The target was a DNA-binding protein from Bacteroidota, possibly a single domain of it.

Target sequence: MSNVLIDSDIILDYFLDRKPFSDDSSKVLALCEIGKLKGFVTGIAIANIYYLLRKEHSPKSILQGIKDLLNFLDVIIVNKEVILQSIDSEFSDFEDALQNFSAENHGSINVIVTRNTKDYKKSKLSVLTPTMFLKTL

Starting minibinder sequence: NEEEREIEEEAERRMEEMVASGASQEELARYAREVLDKHEFSLGLLDVIIKFLRSNPFYRRLAKKQ

This is the structural model for those sequences.
Amino acid sequence: MSNVLIDSDIILDYFLDRKPFSDDSSKVLALCEIGKLKGFVTGIAIANIYYLLRKEHSPKSILQGIKDLLNFLDVIIVNKEVILQSIDSEFSDFEDALQNFSAENHGSINVIVTRNTKDYKKSKLSVLTPTMFLKTL
Amino acid sequence: NEEEREIEEEAERRMEEMVASGASQEELARYAREVLDKHEFSLGLLDVIIKFLRSNPFYRRLAKKQ
């Protein structure tokens, strides 16, 4: 069974129904919901998702959506070690570094699922779009 | 691929019946898991069952700020 980190853009594509990406994002999340995948998200990603969605959506709607996702996604703790690794890393985007090192340090996560695989070229993990990931199954 | 179509059609019919009978999201997810476990994985079967998991576009979409 694959243990996967779900990047923020996948969740945003799902919540906002951003075509053409949301179809495959929804499939990955559905596989997590039914237990065919073990899906993870970071607490930092959750906070950023909330903040970004506040531009167009009410707090109540966003928090309910997040709560629904957490029925089947687990949260990775972002600790000091991950933060320091991220600061010292060659990643161009600090949030992407936090996502990556949280996943790498977890020990059981094999794949990062993201629409932006180029952002994770430095990762030691497999980095796949939802479309590419679904083709591996 | 008559067998795949029959599996997909039965899953769809069964899940429609479950929704009509007021099945919970947990019950639908459990059935979907059982169907996918019984058969070789296919995107076609996943396409069918996903329609019933959190499938209402209204439910999955966030309300805009008033």

All structures were modelled, and all effects on binding were predicted from those models rather than measured.

Round 1 made the substitution Asp47Leu in helix 3 of the binder, which was predicted to impair binding severely. Asp47 had formed a salt bridge with target Lys27, and with leucine the binder could not be placed reliably. An uncharged side chain cannot pair with lysine's positive charge, so an anchor was probably lost. The starting design remained the baseline.

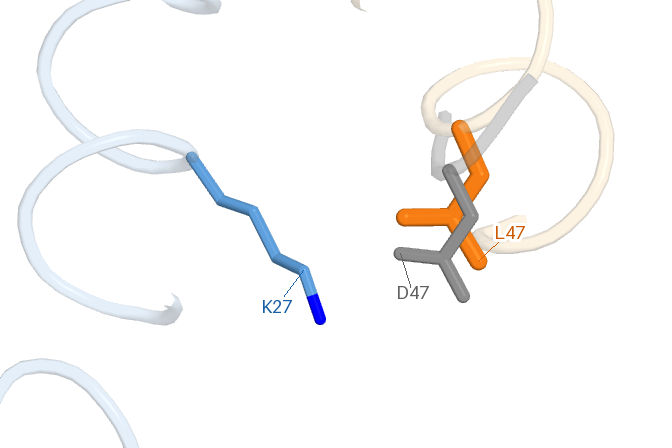
Asp47Leu beside target Lys27, with the old side chain in gray, the new one in orange and the target in blue. Each close-up shows one of several predicted models, with close polar atoms joined by dashes; some don't hold up in repeat predictions, and the text doesn't count them.

In round 2, Leu62Ser in helix 4 left predicted binding about the same and was not kept. Leucine had rested against target Phe15, Leu53 and His57, whereas serine found no lasting partner. The binder shifted, however, bringing its Asn56 and Pro57 against target Phe15 and letting Asn56 hydrogen-bond to the backbone of target Tyr14. These gains may have offset the loss.

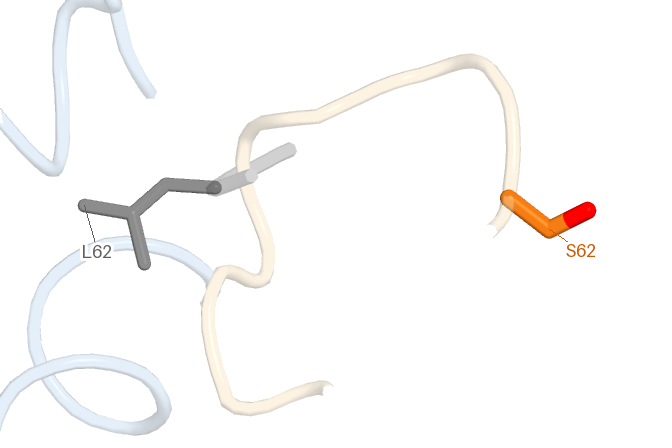
Leu62Ser, with the earlier binder superimposed on the new pose.

Tyr59Phe, also in helix 4, made no appreciable difference in silico in round 3. Tyrosine had lacked a consistent contact, while phenylalanine, without the hydroxyl, met target Tyr14 in a shifted pose. Binder Phe58 also reached target Asp68. The added contacts brought no evident advantage, and the baseline stood.

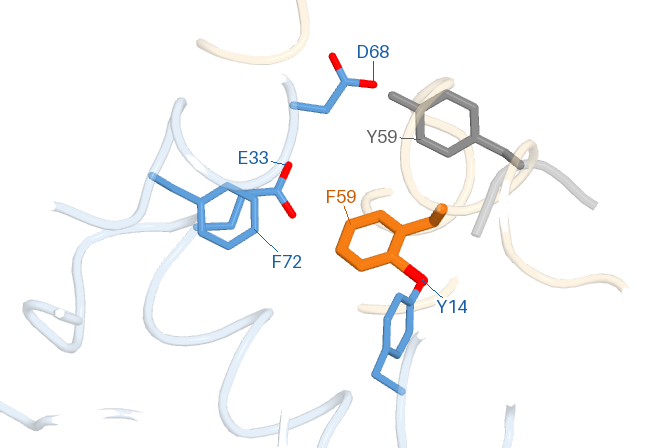
Tyr59Phe with target Tyr14, Glu33, Asp68 and Phe72.

Round 4 tried Phe58Ser in the same helix, and the variant was expected to be a much stronger binder. Neither side chain engaged the target steadily, but binder Leu53 gained contact with target Glu33, and the backbone of binder Arg54 formed hydrogen bonds to target Tyr14 and Glu33. Removing the bulky ring may have helped indirectly, by letting helix 3 settle. This design became the baseline.

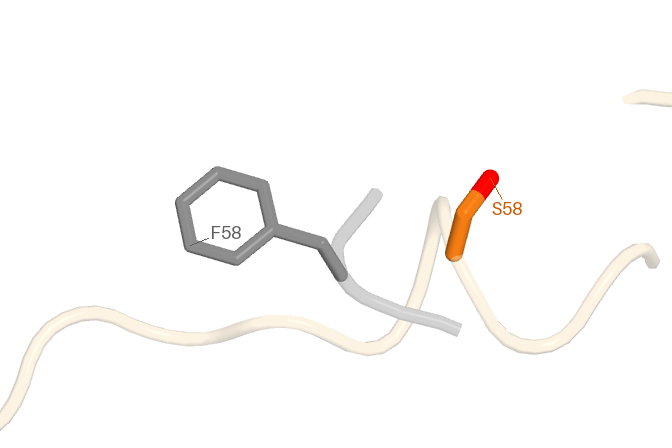
Phe58Ser in close-up.

With Phe41Leu, in the loop between helices 2 and 3, the round 5 design underperformed badly in silico. Leucine preserved the contact with target Leu137, yet the binder moved. Its Leu53 left target Ile34 and its Arg54 lost both backbone hydrogen bonds, although new contacts formed with target Tyr14, Ser26 and Glu33. The larger aromatic ring may help set the binder's orientation.

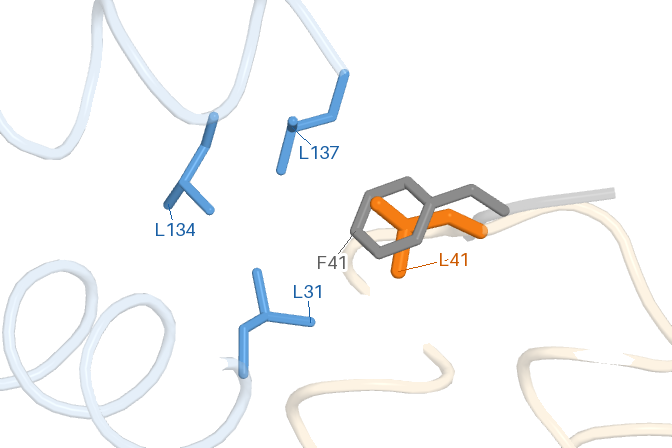
Phe41Leu among target Leu31, Leu134 and Leu137.

Round 6 introduced Leu62Phe in helix 4, and the predicted effect was negative. The ring retained leucine's partners and added target Ser61, Ile62 and Gly65, while its backbone hydrogen-bonded to that of target Phe15. The pose shifted, though, and the contacts gained in round 4 disappeared. Accommodating a larger group here apparently came at the expense of helix 3.

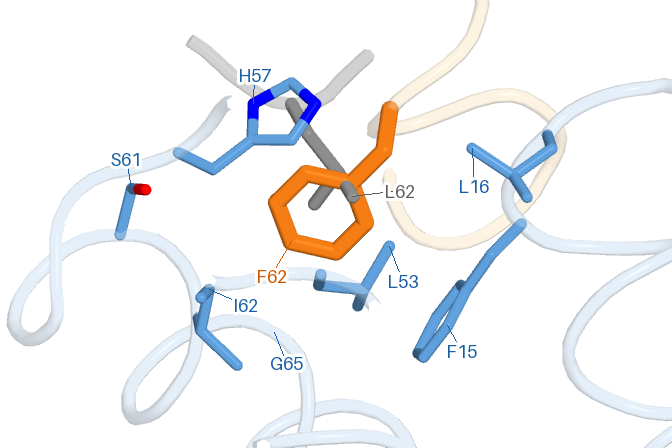
Leu62Phe with target residues including Phe15, Leu53, His57 and Ile62.

Leu43Tyr, in helix 3, was expected to give a weaker binder in round 7. Tyrosine lay against target Leu134, as leucine had, and added a hydrogen bond to its backbone. Meanwhile the binder repositioned, losing the same Leu53 and Arg54 contacts as in round 5. That disturbance probably outweighed the local gain.

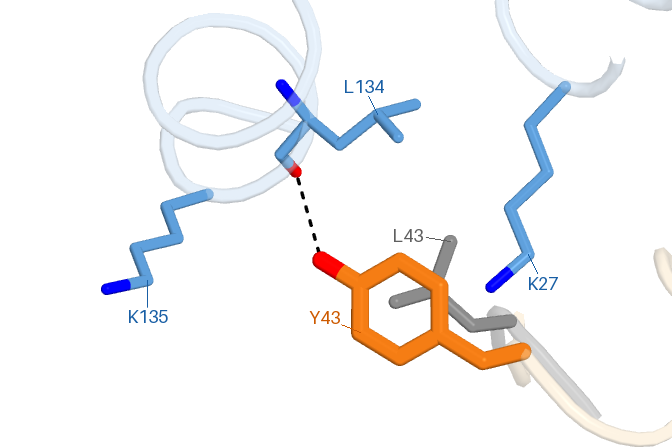
Leu43Tyr near target Lys27, Leu134 and Lys135.

In round 8, Ala29Glu in helix 2 was predicted to impair binding. Alanine had touched target Ile34. Glutamate kept that contact but also pressed against target Glu33, bringing two negative charges together. Repulsion was the likely cause, though binder Arg60 also parted from target Phe15.

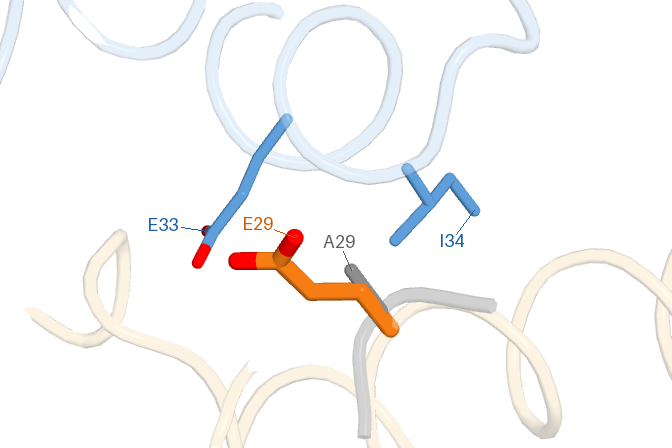
Ala29Glu beside target Glu33 and Ile34.

The predicted effect of Leu62Glu, in round 9, was strongly negative. Leucine's packing against target Phe15, Leu53 and His57 vanished, as did backbone hydrogen bonds from binder Ala63 and Lys65 to target Ser58 and Glu56. Burying a carboxylate in a largely nonpolar patch is costly, and a new salt bridge between binder Arg54 and target Glu33 evidently could not compensate.

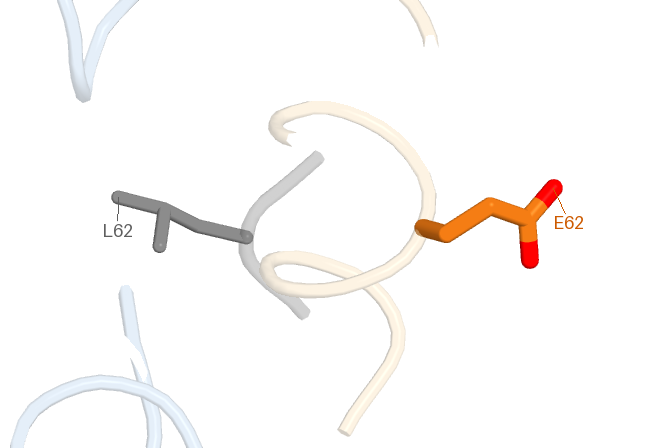
Leu62Glu, with the earlier binder overlaid on the new pose.

Round 10 tested Ala63Val in helix 4, which underperformed the baseline in silico. Alanine's backbone had hydrogen-bonded to target Ser58 and Ser61. Valine's bonded to target His57 instead, and binder Lys65 lost its contact with that histidine. Valine branches close to the backbone and suits helices less well, which may have altered the local geometry.

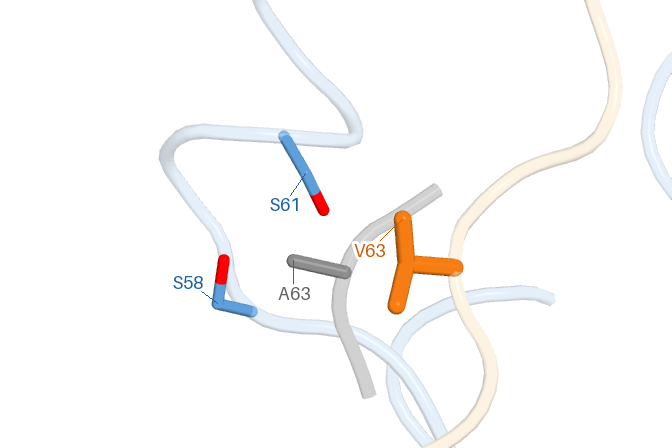
Ala63Val with target Ser58 and Ser61.

A far weaker binder was expected from Leu46His, the helix 3 substitution of round 11. Leucine had nestled against target Lys27 and Leu31, but histidine yielded no dependable model of the complex. Its polar ring was probably a poor match for a surface formed by a leucine and the hydrocarbon stem of a lysine.

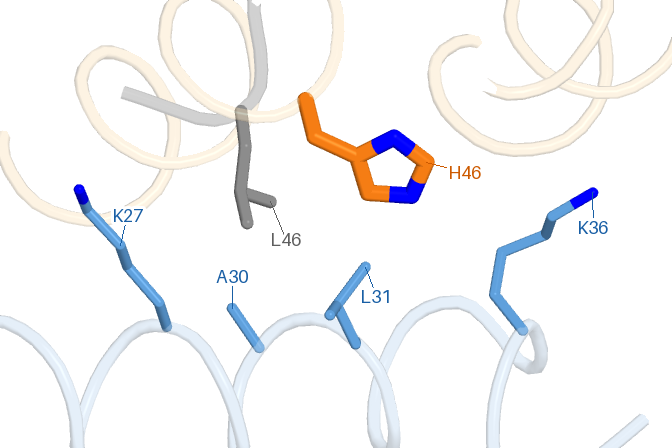
Leu46His among target Lys27, Ala30, Leu31 and Lys36.

Round 12 brought Arg33Met to helix 2, with a negative predicted effect. Arginine had leaned on target Ile34, whereas methionine lay against target Gly35 and Lys36. Elsewhere, binder Ser55 lost a hydrogen bond to the backbone of target Leu29, and binder Arg60 left target Phe15. The local exchange alone offered no clear explanation.

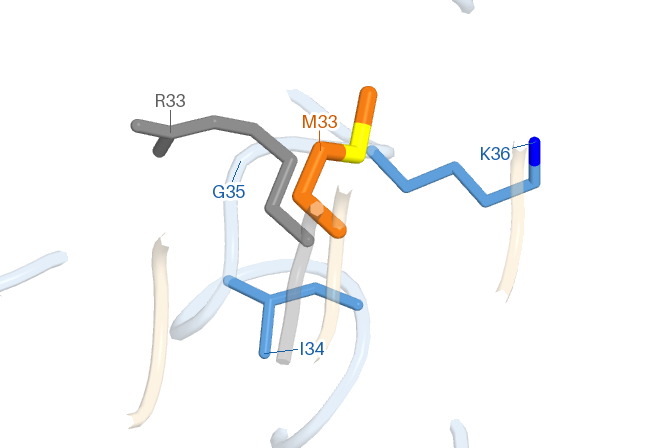
Arg33Met alongside target Ile34, Gly35 and Lys36.

Leu36Gln, a turn further along helix 2, underperformed in silico in round 13. Glutamine maintained leucine's contact with target Ile34 and also reached target Lys36, but binder Leu53 came away from Ile34 and binder Arg54 lost its backbone hydrogen bonds. A polar amide may have loosened the hydrophobic cluster around that isoleucine.

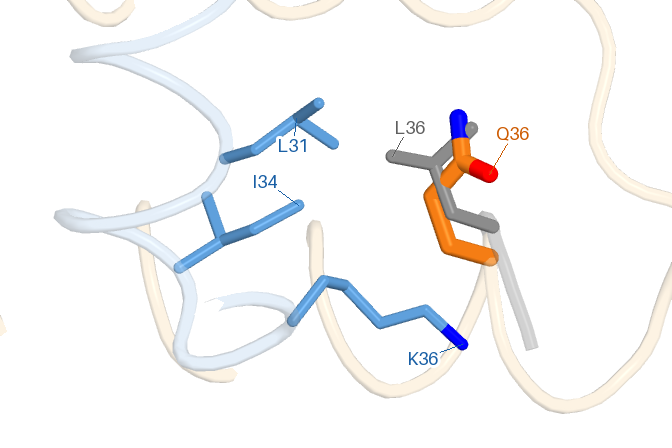
Leu36Gln with target Leu31, Ile34 and Lys36.

In round 14, Ile50Ala in helix 3 was predicted to improve binding greatly. Isoleucine had covered target Ser26, Lys27 and Ala30, and alanine gave up Ala30. In the shifted pose, binder Asp47 packed against target Lys27 and binder Gln25 hydrogen-bonded to target Glu33, while some contacts with target Ile34 and Tyr14 were lost. The smaller side chain plausibly let the helix seat better. Ile50Ala joined Phe58Ser in the baseline.

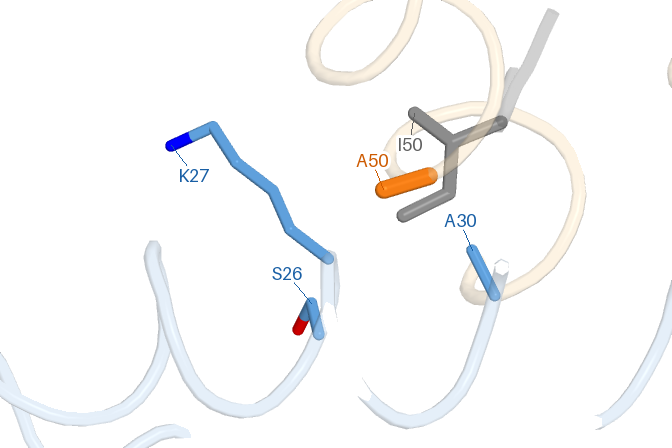
Ile50Ala facing target Ser26, Lys27 and Ala30.

Against this new baseline, Lys64Gln in the tail after helix 4 was expected to make a weaker binder in round 15. Both side chains only grazed target His57, so direct contacts did not explain the result. Binder Arg54 did move near the similarly charged target Lys19, which may have contributed.

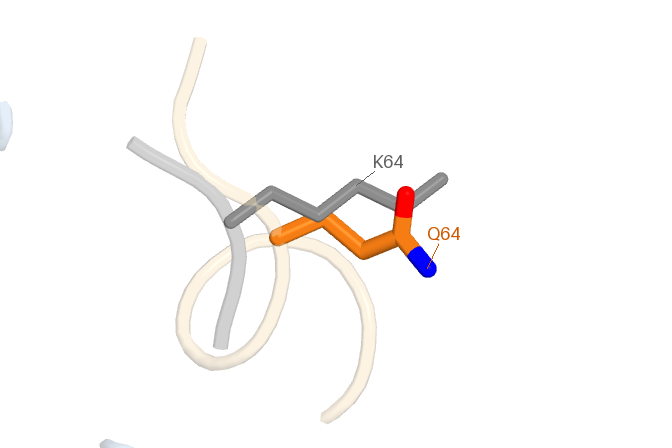
Lys64Gln in close-up.

Round 16 placed Leu62Gln in helix 4, a change predicted to impair binding. In this baseline, leucine touched target Phe15, His57, Ser61 and Ile62, and its backbone hydrogen-bonded to His57. Glutamine held none of these contacts. Unlike with serine in round 2, nothing new formed elsewhere, which may be why this loss carried a cost.

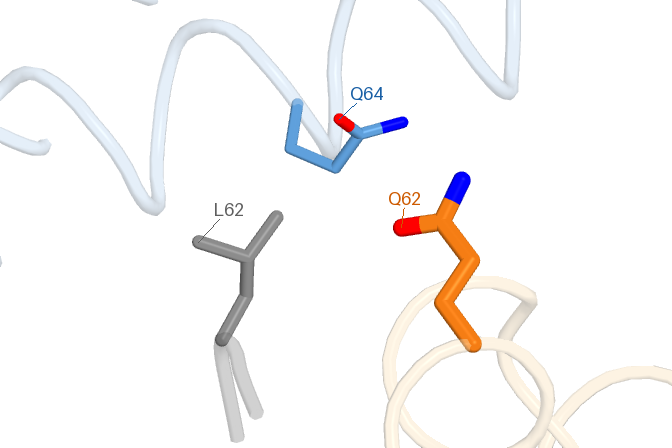
Leu62Gln near target Gln64, with the earlier binder superimposed on the new pose.

The round 17 variant, Leu53Tyr in helix 3, underperformed by a wide margin in silico. Leucine had fitted against target Ala30 and Glu33, whereas tyrosine lay on target Glu33 and Ile34. Binder Gln25 and Leu43 also lost their packing against target Glu33 and Leu134, respectively. The ring was perhaps too large for the space beside Ala30.

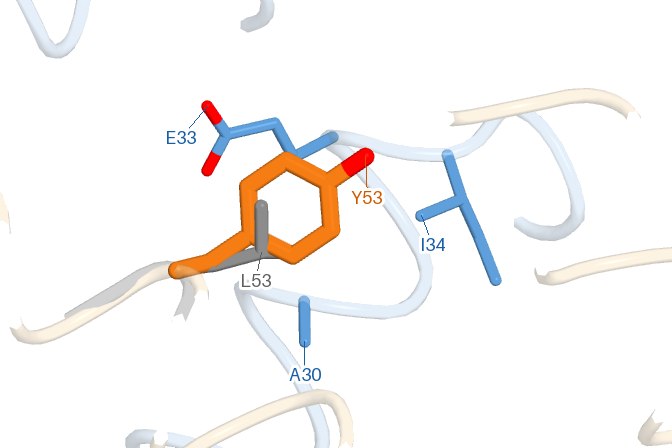
Leu53Tyr with target Ala30, Glu33 and Ile34.

For Ala29Asp in helix 2, tried in round 18, the predicted effect was strongly negative. Alanine had merely brushed target Glu33 and Ile34. Aspartate pressed against both, setting its charge beside the glutamate's, while binder Gln25 and Ala50 lost packing against target Glu33 and Ser26. As with Ala29Glu, repulsion between acids was the likely reason.

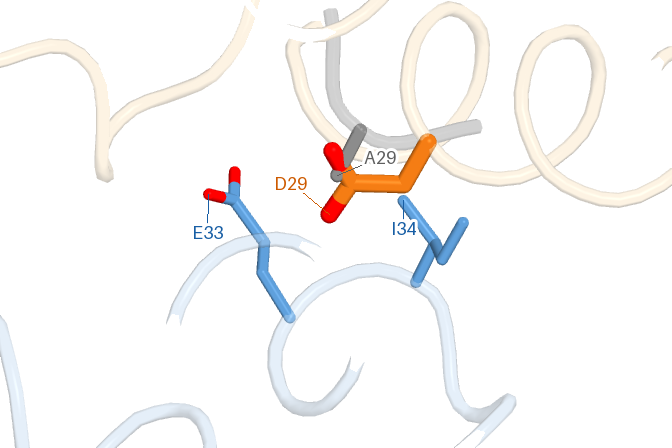
Ala29Asp beside target Glu33 and Ile34.

The best design overall carried Phe58Ser+Ile50Ala and was expected to be a much stronger binder than the starting design.

Final sequence: NEEEREIEEEAERRMEEMVASGASQEELARYAREVLDKHEFSLGLLDVIAKFLRSNPSYRRLAKKQ

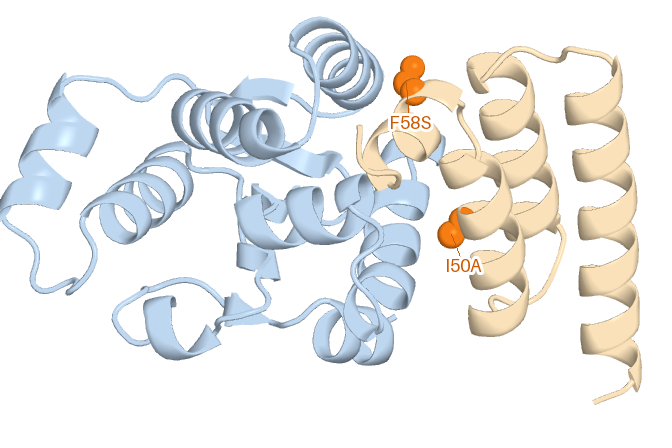
The final complex, with the target in pale blue, the binder in pale orange and the Phe58Ser+Ile50Ala side chains as orange spheres.

The predictions favored a binder whose helix 3 combined hydrophobic packing with complementary charge. Binder Leu43 met target Leu134, Leu46 met target Lys27 and Leu31, and Leu53 met target Ala30 and Glu33, while binder Asp47 paired with target Lys27. Around this core, they favored an aromatic Phe41 against target Leu137, and Leu62 at the patch around target Phe15 and His57. The binder's Arg33, Leu36, Ala63 and Lys64 each fared better than the one alternative tried. The final model also held salt bridges from binder Asp37 to target Lys36 and from binder Arg54 to target Asp17, though neither position was varied.

Small side chains were favored at binder positions 50 and 58, where alanine faced target Ser26 and Lys27 and serine ultimately hydrogen-bonded to target Asp68. The predictions argued against acids at binder position 29, extra bulk at 43, 53, 62 or 63, and polar replacements at 36 or 46. At position 62, a polar residue was tolerated only in the starting design, where serine came with new contacts elsewhere. A side chain that gained contacts often did so while others were lost, so each substitution was best judged across the whole interface.